# Nanobody design against a bacterial thioredoxin-like fold protein

Target, a thioredoxin-like fold domain-containing protein: MEIRVLGPGCPPCDMLMQRTMAVLSELGIRADIRHVTDIAAIADYGVVSTPALIIDGVVKSVGSVPSPDRIAGWLDEATRERGEGED

Starting nanobody: QVQLQESGGGLVQAGGSLRLSCAASGTISRLNLMGWYRQAPGKERELVAGITSNGITAYADSVKGRFTISRDNAKNTVYLQMNSLKPEDTAVYYCAVFLLGRRAYTPDDEYWGQGTQVTVSS

A model of the two together, with the target as the first chain:
């Protein structure tokens, strides 16, 4: 599972990263998690605002820090899609 | 309730390596996130790397492949191995511990070190 948090180093971006890691830890899900702060790199994702949460290349949220329950739902969905359609 | 002791900063030439250590003591929840943040003059603090007590890691994209975070759960100690250092890595590096639980993360469960200076000369 690939996870990207986009945003120039700012408190909401840090909060999104920390919250995402907390939920992953509770669920026991392994992921490649990166915080992307470079403006040119962020622009390549095509998001209109930050912080942004990207799971397996799919934009899940922009411009807010989603609740832990919302993040958990997206992570569970991504796990099922990998298990159903992957190796 | 949680005390953090950082070590390992300093001055190094570009291309060099440093290893940071941070030992946490006090009342630490079983599920926790330890990590390193950095702040350069005139910039916002940014995550460098984090690791949960069950081994989930995260990295800033800018340090991918150069920095490695690890931890010793028996000692509640986190390490940051920094290789191939660049002048852009110059910053104050802060150790942080975030106590995790079954509910949403809150700032009341975070603890910060005093910071250690890392200076990479060209």
């Amino acid at each position: 599972m690939e996870i990207r948090v986009l945003g120039p180093g700012c408190p909401p971006c840090d909060m999104l990263m920390q919250r995402t890691m907390a939920v992953l830890s509770e669920l026991g899900i392994r992921a490649d998690i990166r915080h992307v702060t470079d403006i040119a790199a962020i622009a390549d994702y095509g998001v209109v605002s930050t912080p942004a949460l990207i799971i397996d290349g799919v934009v899940k949220s922009v411009g807010s820090v989603p609740s832990p329950d919302r993040i958990a739902g997206w992570l569970d969905e991504a796990t099922r899609e990998r298990g159903e359609g992957e190796d | 309730q949680v005390q953090l002791q950082e070590s390992g900063g300093g001055l190094v030439q570009a291309g060099g390596s440093l290893r940071l250590s941070c030992a946490a003591s006090g009342t630490i929840s079983r599920l926790n996130l330890m990590g390193w943040y950095r702040q350069a003059p005139g910039k916002e603090r940014e995550l460098v790397a984090g690791i949960t007590s069950n081994g989930i890691t995260a990295y800033a994209d800018s340090v991918k492949g150069r920095f490695t975070i690890s931890r010793d759960n028996a000692k509640n100690t986190v390490y940051l191995q920094m290789n191939s250092l660049k002048p852009e890595d110059t910053a104050v590096y802060y150790c942080a511990v975030f106590l995790l639980g079954r509910r949403a993360y809150t700032p009341d469960d975070e603890y910060w070190g005093q910071g250690t200076q890392v200076t990479v000369s060209s």

The site centres on the target helix spanning D14 to E26, with the neighbouring I33 to V36 strand and P68. The binder's CDR1 and CDR3 loops meet the helix, while CDR2 and several framework residues span helix and strand.

All structures and effects on binding described here come from computational prediction, not laboratory testing. Each mutant is made from, and compared with, the best design so far, called the parent. Edited positions always belong to the binder.

## 1. Positions 52, 54, 101 and 110

The mutant changes T to L at position 52, N to D at 54, G to D at 101 and E to R at 110. It underperforms badly in silico, with no reliable placement on the target. In the parent, CDR2's T52 rests against target M21 and S25, and N54 hydrogen-bonds to S25. The two CDR3 positions make little or no contact, so the CDR2 edits are the likelier cause.

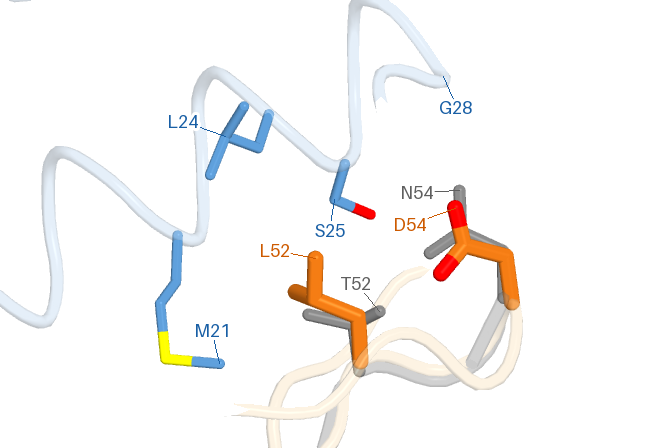
T to L at 52 and N to D at 54, overlaid on the parent's pose near target M21 and S25, with old side chains gray, new ones orange and target residues blue. Dashes in these pictures mark polar contacts in a single prediction; the discussion ignores those that don't recur across predictions.

## 2. Positions 31, 57, 58 and 59

Changing L to Y at position 31, T to W at 57, A to I at 58 and Y to Q at 59 is expected to hurt greatly. No dependable pose emerges. The parent's L31 (CDR1) meets target E26, while in CDR2, T57 grazes the target, A58 sits against target M17, M21 and I33, and Y59 pairs its backbone with the strand. Added bulk may disturb that pairing.

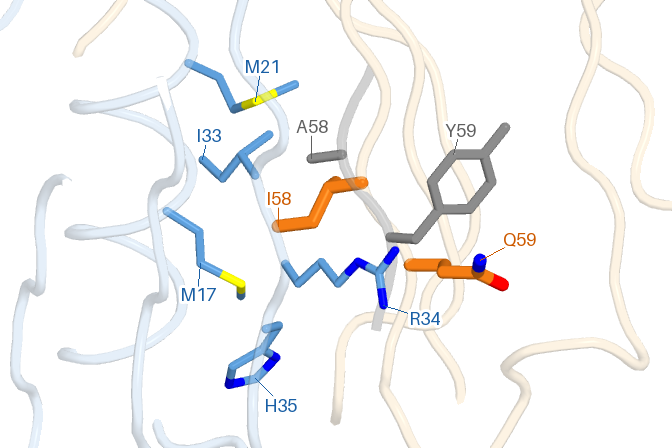
A to I at 58 and Y to Q at 59, with target M17, M21, I33 and H35.

## 3. Positions 31, 52 and 58

With L to Y at position 31, T to S at 52 and A to V at 58, the mutant is expected to be a much weaker binder. Its placement is uncertain. Serine drops a methyl group near target M21, while valine adds two close by. Edits at 31 and 58 recur from the previous mutant, but neither is isolated.

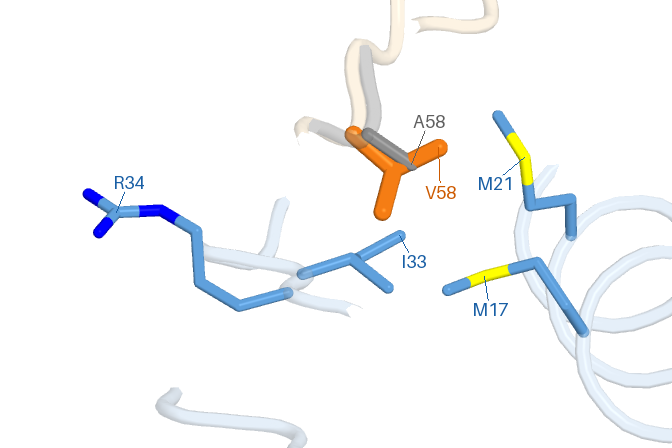
A to V at 58, overlaid on the parent's pose near target M17, M21 and I33.

## 4. Position 56

I to W at position 56 underperforms severely in silico. This CDR2 isoleucine lies against target L24 and S25, and with tryptophan no trustworthy pose remains. The large, rigid ring probably cannot fit against the helix.

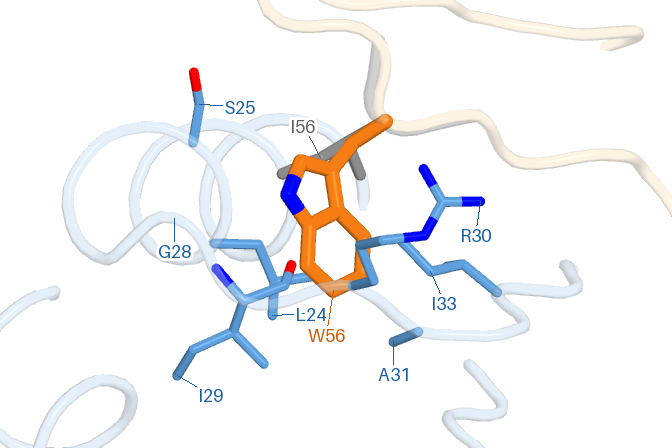
I to W at 56, overlaid on the parent's pose near target L24 and S25.

## 5. Positions 52, 59 and 98

Together, T to N at position 52, Y to N at 59 and F to Y at 98 are expected to hurt badly. The binder finds no settled position. The parent's T52 contacts target M21, Y59 follows the strand, and F98 (CDR3) leans on target Q18. Every replacement is more polar, but their effects cannot be separated.

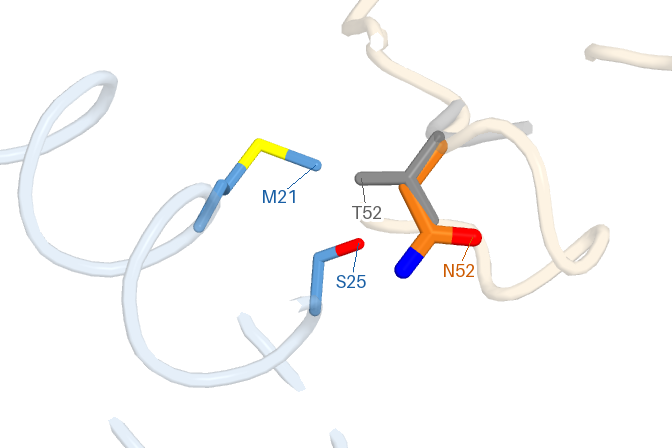
T to N at 52, overlaid on the parent's pose near target M21 and S25.

## 6. Position 33

L to V at position 33 is expected to give a far weaker binder, with no reliable pose. The CDR1 leucine reaches target Q18 and M21. Valine is also hydrophobic but is shorter and branches nearer the backbone, which suggests that reach and shape matter here.

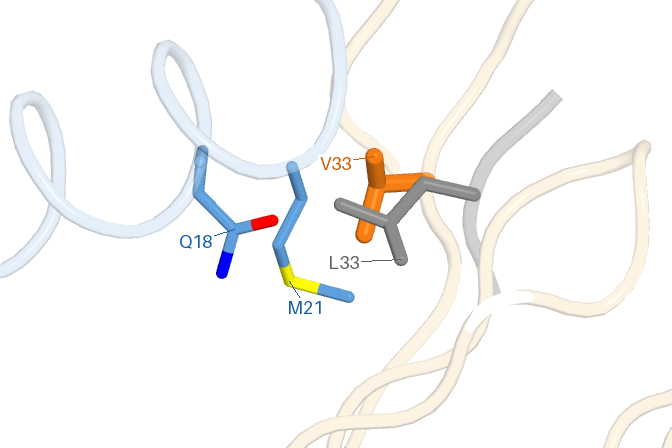
L to V at 33, with target Q18 and M21.

## 7. Position 56

The mutant with I to Y at position 56 underperforms by a wide margin in silico. Like tryptophan, tyrosine leaves the pose unresolved. The surface at target L24 and S25 seems to prefer a compact aliphatic side chain to a ring.

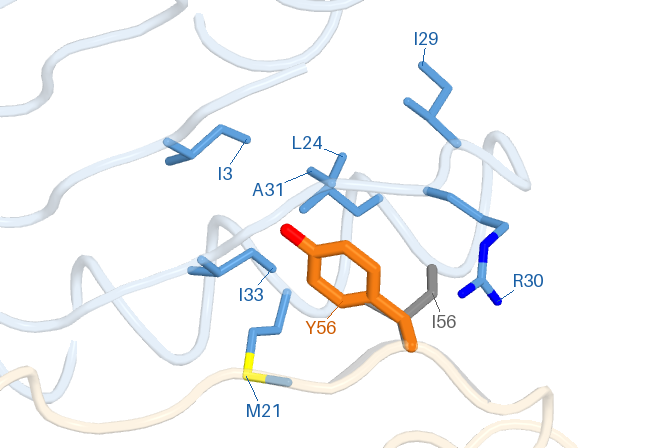
I to Y at 56, overlaid on the parent's pose near target M21, L24 and I33.

## 8. Position 100

L to F at position 100 is expected to help greatly, and this mutant becomes the parent. The CDR3 residue rests on target A22 both before and after. The gains appear elsewhere: binder Y105 settles against target A22 and V23, and binder D61 against target R34. The broader ring may seat CDR3 better along the helix.

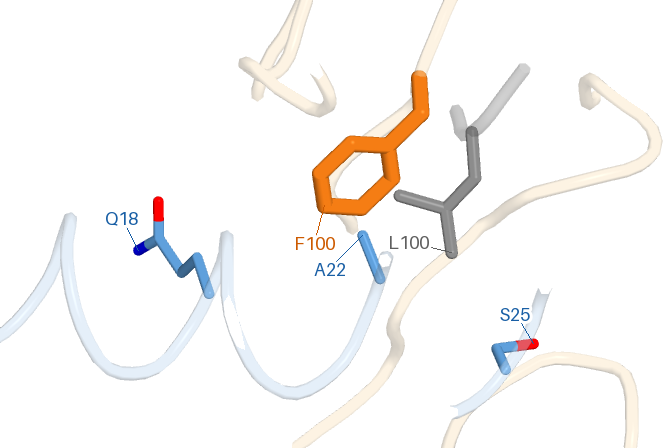
L to F at 100, with target Q18, A22 and S25.

## 9. Position 58

Changing A to Y at position 58 is expected to hurt severely, and no credible pose survives. Alanine's methyl group nestles among target M17, M21 and I33. This single edit suggests there is little spare room, consistent with the earlier mutants carrying valine or isoleucine here.

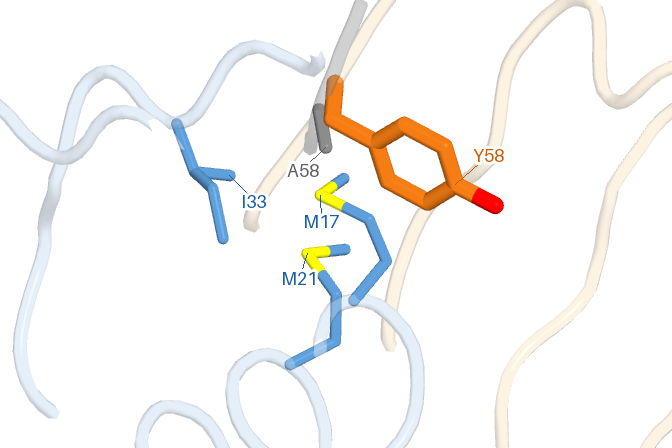
A to Y at 58, with target M17, M21 and I33.

## 10. Positions 30, 33, 52 and 105

This mutant combines R to N at position 30, L to Y at 33, T to Y at 52 and Y to D at 105. It underperforms heavily in silico and cannot be placed reliably. It removes the CDR1 arginine that forms a salt bridge with target E26, and the CDR3 ring covering target A22, V23, E26 and P68. The new tyrosines may also crowd target M21. Any of these could contribute.

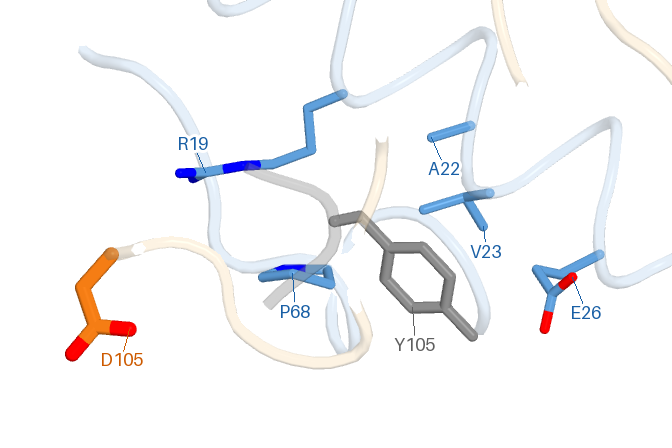
Y to D at 105, overlaid on the parent's pose near target A22, V23, E26 and P68.

## 11. Position 54

N to D at position 54 is expected to make a weaker binder. Aspartate still touches and hydrogen-bonds to target S25 but loses the bond to its backbone, and binder D61 eases away from target R34. Aspartate lacks asparagine's donor group, and its negative charge may be unwelcome near target E26.

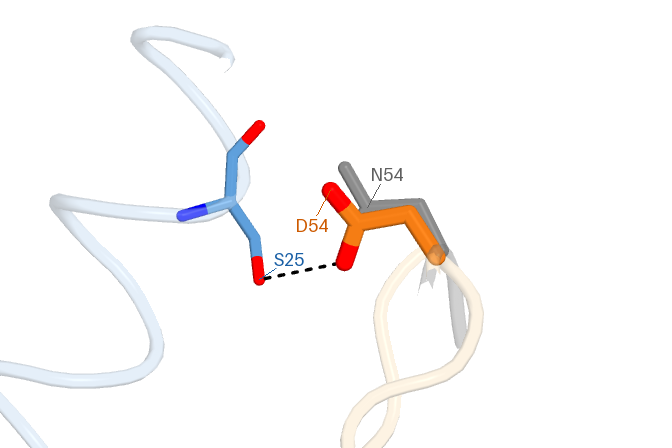
N to D at 54, with target S25.

## 12. Positions 52, 54 and 100

T to I at position 52, N to E at 54 and F to L at 100 together underperform sharply in silico. I52 keeps its contacts with target M21 and S25, but E54 has no stable partner and L100 only grazes target A22. Binder D61 and Y105 lose packing against target R34 and E26, respectively. Undoing the phenylalanine edit probably explains part of the drop, and another acid at 54 may add to it.

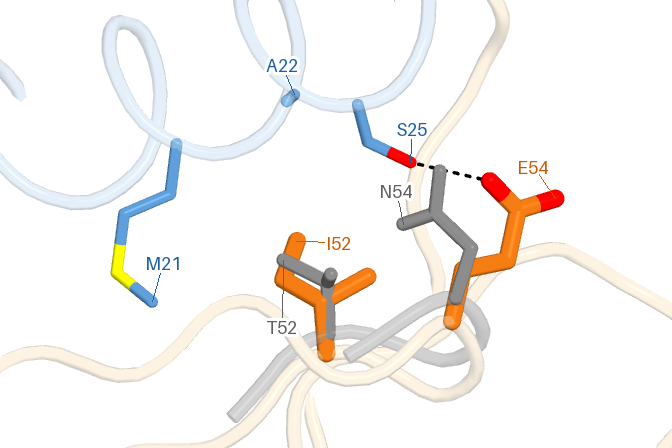
T to I at 52 and N to E at 54, with target M21, A22 and S25.

## 13. Positions 54, 98, 105 and 106

The edits are N to K at position 54, F to Q at 98, Y to E at 105 and T to G at 106. The mutant outperforms the parent in silico, and all four carry forward.

K54 touches target S25 without hydrogen bonding, while binder T52 trades packing against S25 for a hydrogen bond. In CDR3, Q98 stays against target Q18. E105 keeps only target P68 of the tyrosine's partners but adds a backbone hydrogen bond with target R19. G106 gives up threonine's bond to R19 and most of its contact with target M15. Binder L31 now reaches target A22.

Lysine near target E26 and glutamate near target R19 may improve the charge match, though no edit can be credited alone.

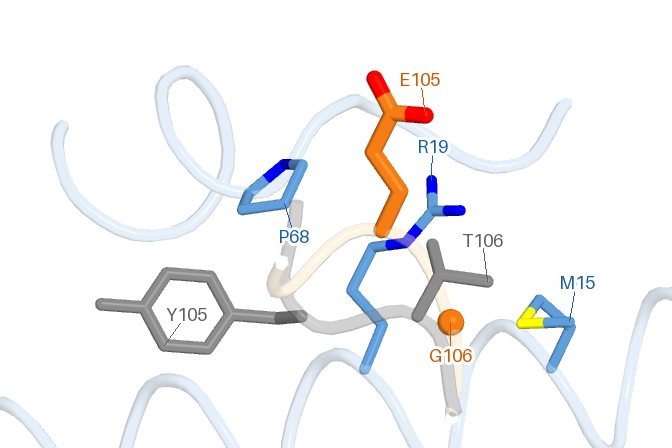
Y to E at 105 and T to G at 106 near target M15, R19 and P68, with the old binder overlaid on the new pose.

## 14. Positions 50, 59 and 98

Changing G to E at position 50, Y to H at 59 and Q to S at 98 is expected to hurt greatly. The binder adopts a different pose. E50 (CDR2) forms a salt bridge with target R19, H59 leaves the strand for a backbone hydrogen bond with target Q18, and S98 moves to target P68. The parent's G50 just brushes target M21, so glutamate may not fit the original arrangement.

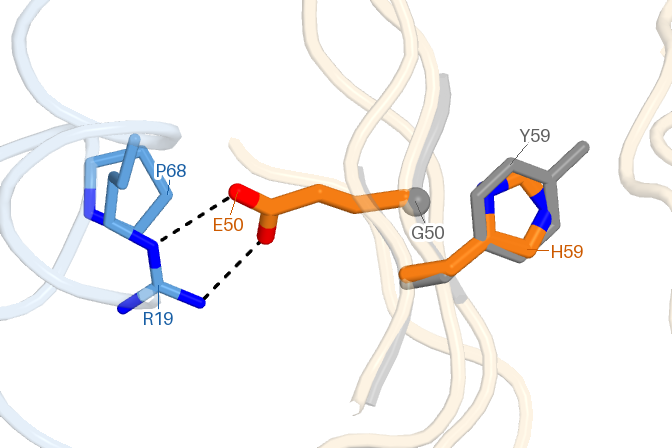
Y to H at 59 and G to E at 50, with target R19 and P68 and the old binder overlaid on the new pose.

## 15. Positions 104, 105 and 106

With A to F at position 104, E to W at 105 and G to W at 106, all in CDR3, the mutant underperforms in silico. F104 adds target A22 and E26 to its contact with P68, W105 keeps glutamate's contacts, and W106 merely skims target R19. The contacts do not explain the loss, although bulk or the missing negative charge might.

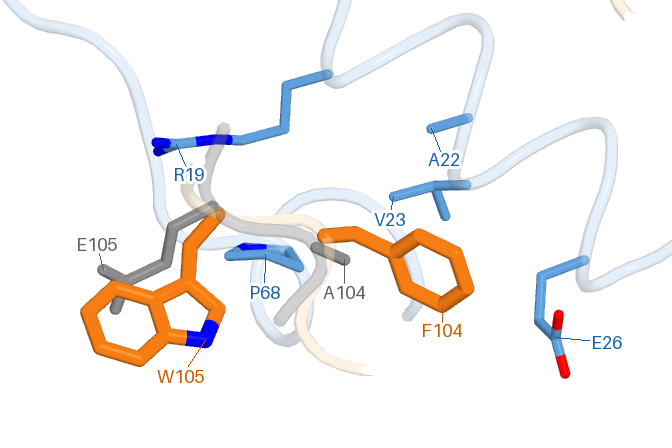
A to F at 104 and E to W at 105, with target R19, A22, E26 and P68.

## 16. Positions 57, 104 and 106

T to I at position 57, A to V at 104 and G to S at 106 are expected to give a stronger binder, and all three are kept. V104 reaches target A22, E26 and P68, as phenylalanine does but with less bulk, and S106 restores contact with target M15. I57 remains peripheral, though its neighbour I56 gains target M21. Modest enlargements seem to improve the fit, but their shares are unknown.

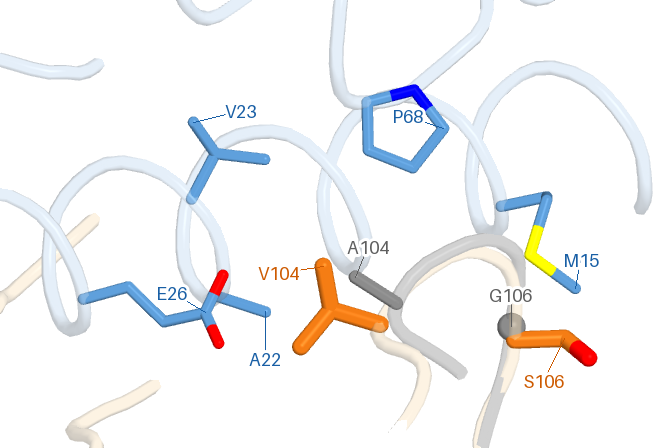
A to V at 104 and G to S at 106, with target M15, A22, E26 and P68.

## The resulting design and what the target wants

Mutant 16 is the best overall and is expected to be a far stronger binder than the start. It carries K54, I57, Q98, F100, V104, E105 and S106, and its interface is predicted with confidence.

Final sequence: QVQLQESGGGLVQAGGSLRLSCAASGTISRLNLMGWYRQAPGKERELVAGITSKGIIAYADSVKGRFTISRDNAKNTVYLQMNSLKPEDTAVYYCAVQLFGRRVESPDDEYWGQGTQVTVSS

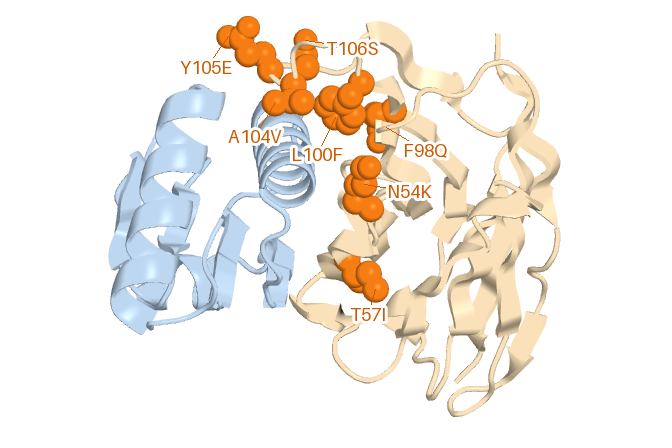
The final complex, with the target pale blue, the binder pale orange and side chains that differ from the start as orange spheres.

The predictions favor a closely fitted hydrophobic core around target M17, M21 and L24, formed by leucine at binder position 33, isoleucine at 56 and alanine at 58. Every improved design also retains binder T52 and the backbone pairing of binder Y59 and D61 with the target strand.

Along the helix, they favor phenylalanine at 100 over leucine, the only gain traced to a single edit. Lysine at 54, glutamine at 98, valine at 104, glutamate at 105 and serine at 106 are supported only in combination.

They disfavor aromatic rings at 56 or 58, shortening 33 to valine and an acid at 54. Less certainly, they also disfavor glutamate at 50 and a run of aromatics across 104 to 106.